# Side-chain changes in a nanobody directed at a phosphopantothenoylcysteine decarboxylase-like protein

The binder covers a mostly helical surface near the C-terminus of its target, a protein similar to phosphopantothenoylcysteine decarboxylase (Q8BZB2). Charged and hydrophobic side chains lie side by side there. All structures and binding outcomes below come from computation, and none has been measured.

Target sequence: MEEPRKPENPNFTNLLIFATGSVATIKLPLLVQSLSEFDVNIRVIVSPSATRFLFAEDIQSIEKIAPIYRNEDEWAQPWARGDTVLHIELRKWAEVMLIAPLSANSLAAMAAGMCPGLGLSVVRAWDTTMRKKILVAPAMNTQMWLHPLTAQQLDVLRSWGWVKILDPVAKLLACGDLGVGGMMEVTDIIAEVIKEVELVKMNDV

Starting nanobody, numbered sequentially along the chain: QLQLVESGGGLVQAGGSMRLSCAASRNAIYITIGWHRQAPGKQRELVAKIIEDRIRYADSVKGRFTISRDNTKNTVYLQMNSLKVEDTAVYYCAALVFEDVRWYWGQGTQVTVSS

A model of the two together, with the target as the first chain:
């Protein structure tokens, strides 16, 4: 017998996690599990490219904690007048958004205001009043990270005021070279997210 | 690993003032740090907290209490003015530490406000 997922707690902060296509997506189950130990409700969006890095057991482990949304979920039913729009529902629900990993391709799309798919549509519709933050954890190979477009596109995101960049790290690669552009360590991402959750709680009082 | 030690509590007459100190055993980066209190027979409640440059006070202490930090001494203070009998409680220093995302609590210091 499968146990149903616990209902969301209205006293918890609503956290939306969006994973894009990077090897770092293998960390998504750990991120969701770790964050679930705090007073947060979690919903997850995975891009089509992110699903390439998640096995069935990864999906199952996440779904025990949080619903997973995909691009197809926005268009699963014929639209009729009066129907809700999923990316608007998710954007209204979210008090904090985490994009981890943010791939080079998704960074470029985000900075240009392009919104192919559910997760980037939430970003494009985000609350611009500075009350809600988007935290992004870039993850890409070293050459992409060092490309001049990466810095320019990150500066665009910073200029909006509601996006915080969780800086990538240097890591020793399997080939022995030092790589830059790997996603921030999971523990540090958790600390940054929980800090934002605490800031949201301050505003609620 | 991190230890928080409160000091400065004691007996004070209503209308008086008192300053509490919370010394940390080492330098740490905090997600949040602040003061809580627990009166006899009541649940522990937030008094004041700091997140980055922002400060939040419980409504019951606004205008009377001031929280501050001295980063050079790894110390957080609570200045309590215009004390009332209902401020009588054990006061706890508490911090959520960035490095491990865990709460650390001091052992508490008693504040007793007599009429």

The binder's CDR2 faces target residues Lys195 to Asn203, while CDR1 and CDR3 meet the helix around Ala191. Each step modifies the current lead, the best design so far, and is judged against it.

## 1. Positions 55 and 56

Leucine in place of Ile55 and tyrosine in place of Arg56 come out behind in the prediction. In CDR2, Arg56 rests against target Met202 and hydrogen-bonds to its backbone, whereas Ile55 only grazes that residue. The variant cannot be placed reliably, so losing the arginine's contacts is only a possible cause.

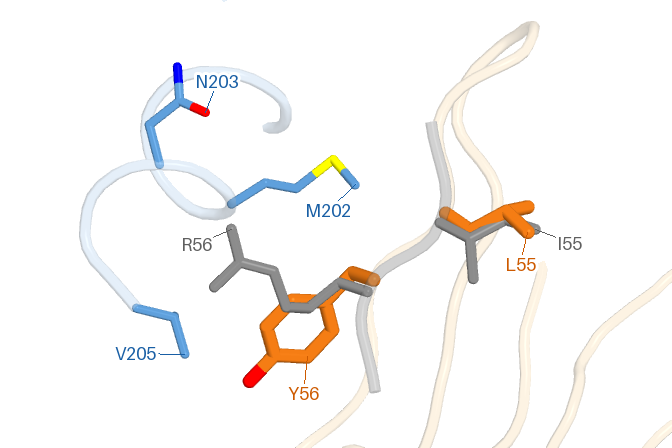
Tyrosine in place of Arg56 and leucine in place of Ile55, with old side chains gray, new ones orange, and target Met202, Asn203 and Val205 blue. Here and below, any dashes link polar atoms that lie close in one sampled model; a bond that most other predictions lack is treated as absent in the text.

## 2. Positions 54 and 56

Valine in place of both Arg54 and Arg56 is predicted to impair binding severely. Both arginines lie against target Met202, and Arg54 also reaches Leu199 and hydrogen-bonds to Asn203. No dependable complex emerges, perhaps because valine has neither their reach nor a side-chain hydrogen-bond donor.

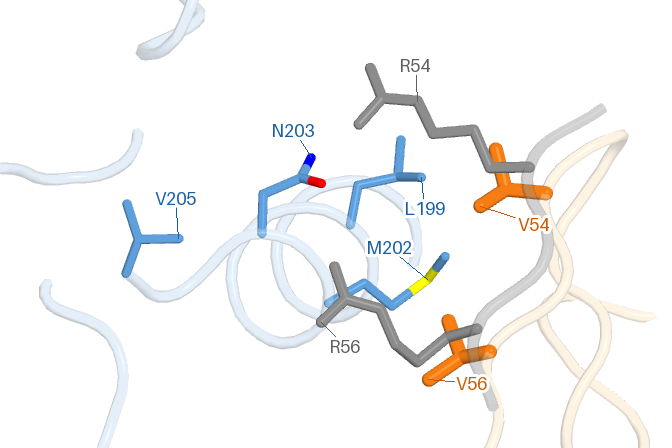
Valine in place of Arg54 and Arg56, near target Leu199, Met202 and Asn203.

## 3. Positions 31 and 54

With tyrosine in place of Ile31 and valine in place of Arg54, the predicted effect is strongly negative. Ile31 of CDR1 sits against target Ala191 and Lys195, where a ring may be too bulky, and valine cannot keep the side-chain bond to Asn203. The binding geometry is uncertain, and either change could be responsible.

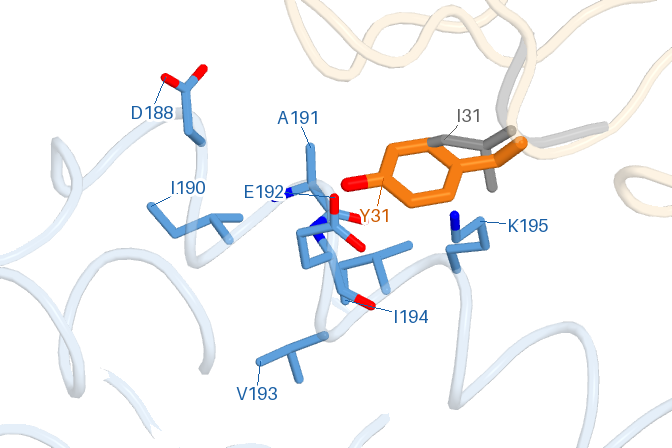
Tyrosine in place of Ile31, overlaid on the earlier pose beside target Ala191, Ile194 and Lys195.

## 4. Position 52

Tryptophan in place of Glu52 is far inferior by the score. This CDR2 glutamate lies along target Lys195 and forms a salt bridge with it. The variant finds no convincing placement, which may reflect the lost charge pair, the bulk of the indole, or both.

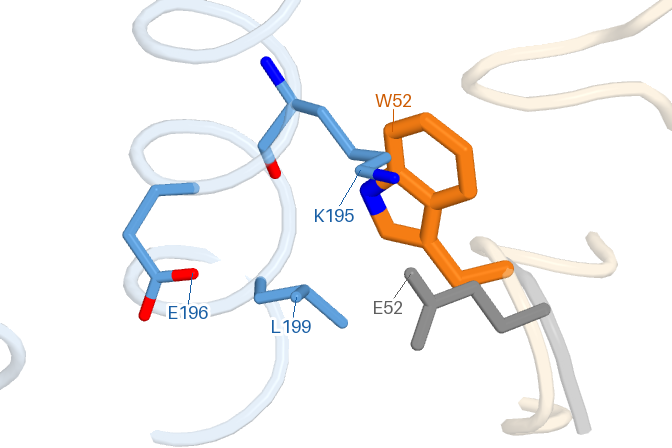
Tryptophan in place of Glu52, overlaid on the earlier pose beside target Lys195, Glu196 and Leu199.

## 5. Position 54

Tyrosine in place of Arg54 is predicted to be highly deleterious, so the starting design remains the current lead. The variant's contacts cannot be assigned with confidence. A rigid ring plausibly cannot follow the flexible arginine across target Leu199 and Met202 to reach Asn203.

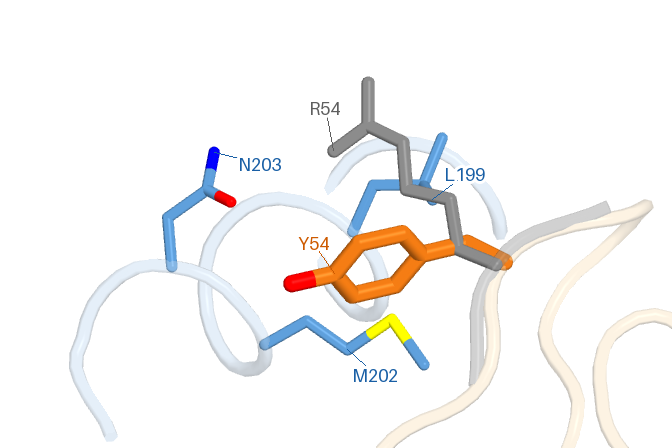
Tyrosine in place of Arg54, overlaid on the earlier pose beside target Leu199, Met202 and Asn203.

## 6. Positions 56 and 98

Lysine in place of Arg56 and arginine in place of Phe98 come out ahead in the prediction, and both are carried forward. Lys56 stays against target Met202 but loses the backbone hydrogen bond. In CDR3, Phe98 rests on target Ala191 and Glu192; arginine keeps the first contact and makes a salt bridge of the second, despite a nearby like charge on Lys195. That pairing is a likely source of the gain, although neither change is tested alone.

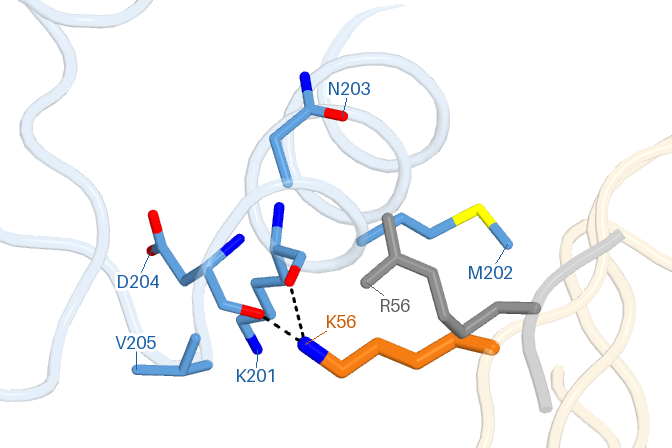
Lysine in place of Arg56, near target Lys201, Met202 and Asn203.

## 7. Positions 51 and 56

Leucine in place of Ile51, together with glutamate in place of Lys56, is predicted to impair binding. Leu51 retains contact with target Glu198, Leu199 and Met202 and adds Lys195, while Glu56 still meets Met202. These contacts do not explain the decline, though an acid may be unwelcome near target Asp204.

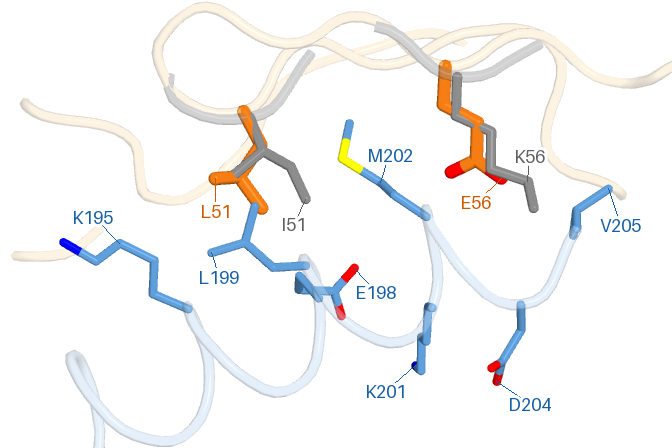
Leucine in place of Ile51 and glutamate in place of Lys56, near target Lys195, Glu198, Leu199, Met202 and Asp204.

## 8. Position 51

Valine in place of Ile51 is predicted to be beneficial and joins the current lead. Though one carbon smaller, it touches the same target residues: Glu198, Leu199 and Met202. Elsewhere, binder Ile31 gains contact with target Ile194 and binder Arg54 loses contact with Leu199, suggesting that the loops settle a little differently on the helix.

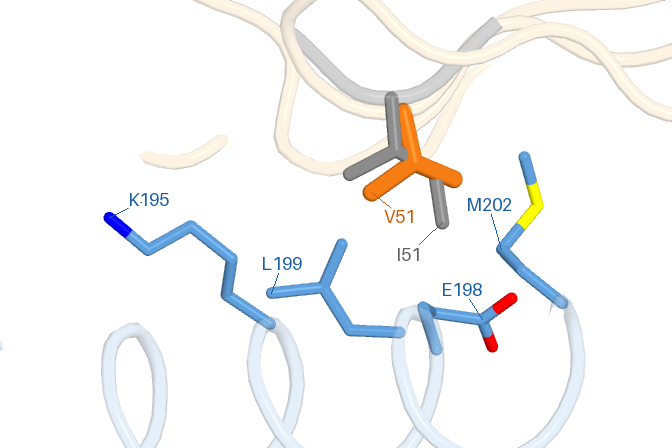
Valine in place of Ile51, near target Glu198, Leu199 and Met202.

## 9. Positions 55 and 98

Leucine in place of Ile55 and tyrosine in place of Arg98 are together predicted to be neutral, and neither is kept. Position 55 stays at the fringe of target Met202, and binder Leu96 loses contact with target Phe38. Tyr98 lies against target Ala191 and Glu192 and hydrogen-bonds to the glutamate, which may compensate for the missing salt bridge.

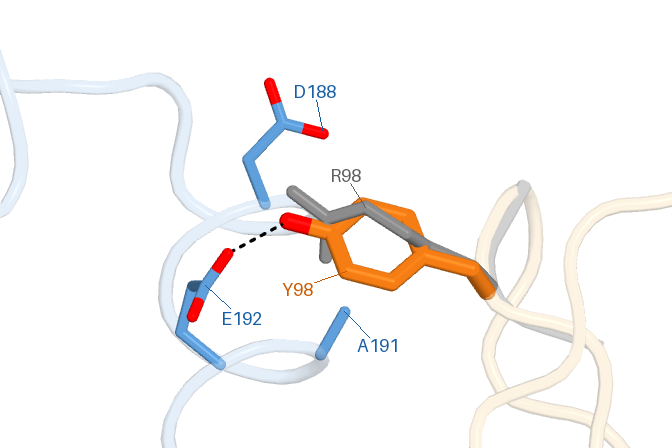
Tyrosine in place of Arg98, near target Asp188, Ala191 and Glu192.

## 10. Positions 52 and 56

The variant with arginine in place of Glu52 and alanine in place of Lys56 falls far behind in the prediction. Its placement is unreliable, but arginine would bring a positive charge toward target Lys195, the glutamate's former partner. Alanine also removes the amine through which Lys56 can now bond to the backbone of target Lys201. Both may contribute.

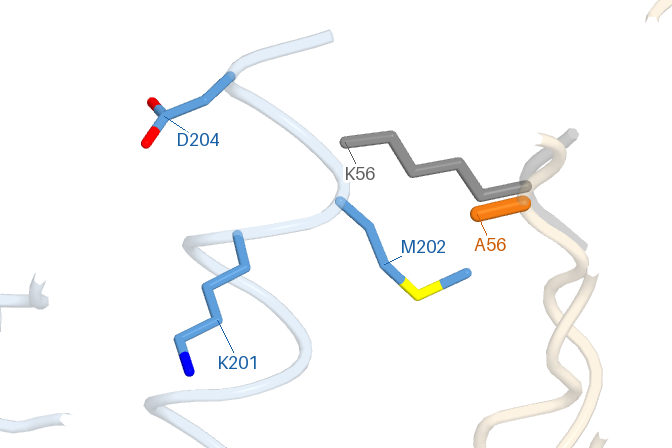
Alanine in place of Lys56, near target Lys201, Met202 and Asp204.

## 11. Positions 97 and 103

For leucine in place of Val97 and arginine in place of Trp103, the predicted effect is positive, and this variant becomes the current lead. Before and after these CDR3 changes, position 97 has no lasting target contact and position 103 only brushes Glu198. Binder Val101 gains contact with target Ile194, while Leu96 draws away from target Phe38. The benefit may be indirect, perhaps through loop shape, and cannot be assigned to either change.

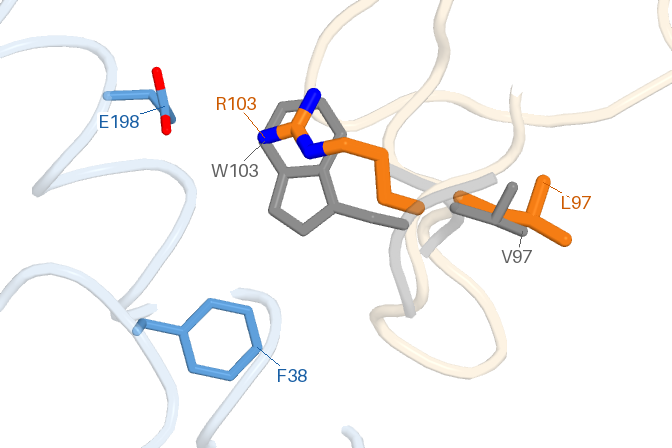
Leucine in place of Val97 and arginine in place of Trp103, with target Phe38 and Glu198.

## 12. Positions 55 and 98

Valine in place of both Ile55 and Arg98 is markedly inferior by the score. In the current lead, Arg98 forms salt bridges with target Asp188 and Glu192 and leans on Ala191, whereas Val98 scarcely reaches the alanine. Position 55 stays marginal, so the lost polar contacts are the likelier cause.

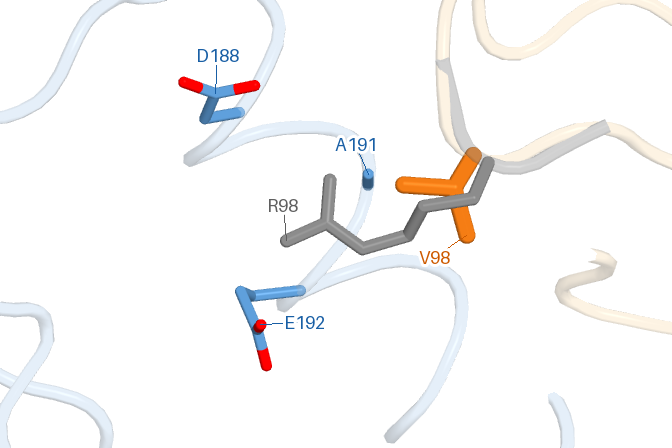
Valine in place of Arg98, near target Asp188, Ala191 and Glu192.

## 13. Positions 51 and 52

Isoleucine in place of Val51 and glycine in place of Glu52 are predicted to impair binding greatly. The first change undoes step 8, and the second removes the salt bridge to target Lys195 and may loosen CDR2. No trustworthy complex results. Because earlier leads accommodate Ile51, suspicion falls mainly on the glycine.

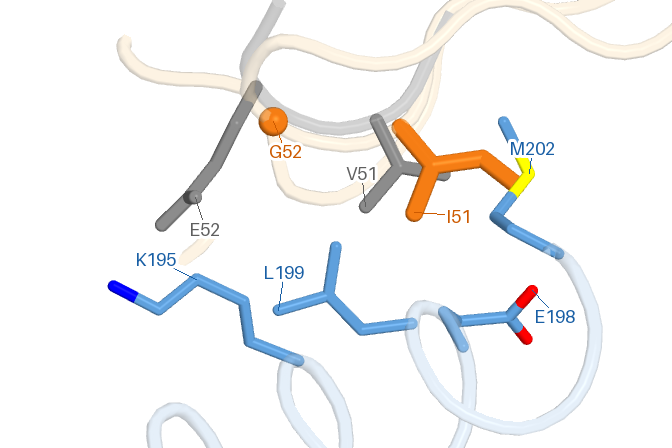
Isoleucine in place of Val51 and glycine in place of Glu52, overlaid on the earlier pose beside target Lys195, Glu198, Leu199 and Met202.

## 14. Positions 55 and 96

Tyrosine in place of Ile55 and valine in place of Leu96 have a strongly negative predicted effect. Tyr55 still only skims target Met202, and Val96 in CDR3 meets target Phe38 more fully than leucine does. The damage may lie elsewhere: binder Arg54 loses its hydrogen bond to Asn203, Arg98 its salt bridge to Asp188, and Val101 its contact with Ile194.

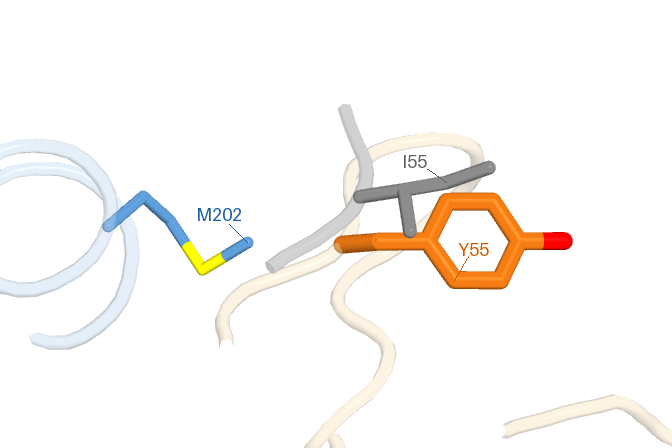
Tyrosine in place of Ile55, near target Met202.

## 15. Positions 56 and 99

Aspartate in place of Lys56, with leucine in place of Glu99, is predicted to be very deleterious. Glu99 of CDR3 hardly meets target Thr187, whereas Lys56 lies on Met202 and donates a hydrogen bond to the Lys201 backbone, which a carboxylate cannot do. This points tentatively to position 56, although the variant's binding mode is unresolved.

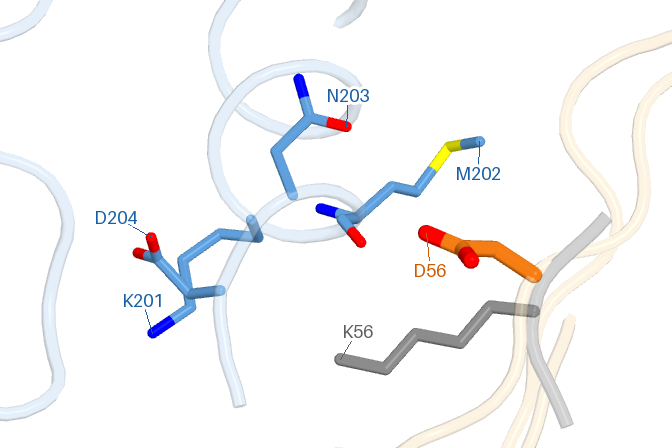
Aspartate in place of Lys56, near target Lys201, Met202 and Asp204.

## The final design and what the target favors

The best design is that of step 11, which comes out far ahead of the start in the prediction. It carries Val51, Lys56, Leu97, Arg98 and Arg103, and its interface is modelled with moderate confidence.

Final sequence: QLQLVESGGGLVQAGGSMRLSCAASRNAIYITIGWHRQAPGKQRELVAKIVEDRIKYADSVKGRFTISRDNTKNTVYLQMNSLKVEDTAVYYCAALLREDVRRYWGQGTQVTVSS

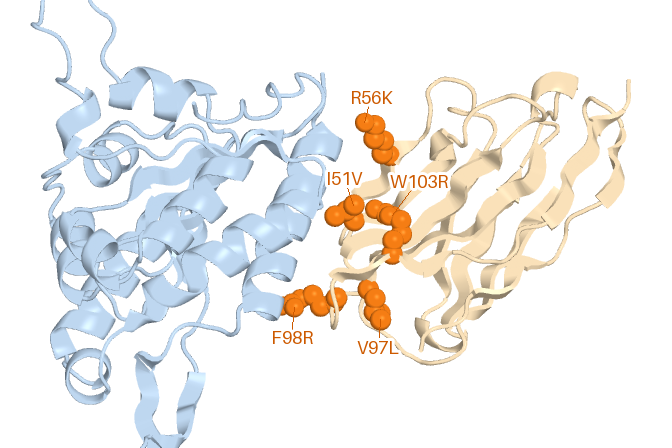
The final complex, with the target pale blue, the binder pale orange and side chains that differ from the start as orange spheres.

The predictions favor compact aliphatic side chains against the helix. Binder Ile31 covers target Ala191, Ile194 and Lys195, and binder Val101 covers Phe38, Ile190, Ala191 and Ile194. At position 51, facing Leu199 and Met202, valine is preferred to isoleucine.

Around these, they favor matched polar groups. Binder Glu52 pairs with target Lys195, Arg54 bonds to Asn203, and Lys49, which is never varied, pairs with Glu198. Position 98 appears to need a long side chain that can bond to target Glu192, with arginine and tyrosine both serving. Position 56 seems best filled by a long basic residue against Met202, though the evidence at both positions comes from paired changes.

The predictions disfavor giving up Glu52 or Arg54, and they disfavor the variants with a short, aromatic or acidic residue at 56 or valine at 98. Changes at the edge of the interface also call for care, since they can shift predicted binding in either direction.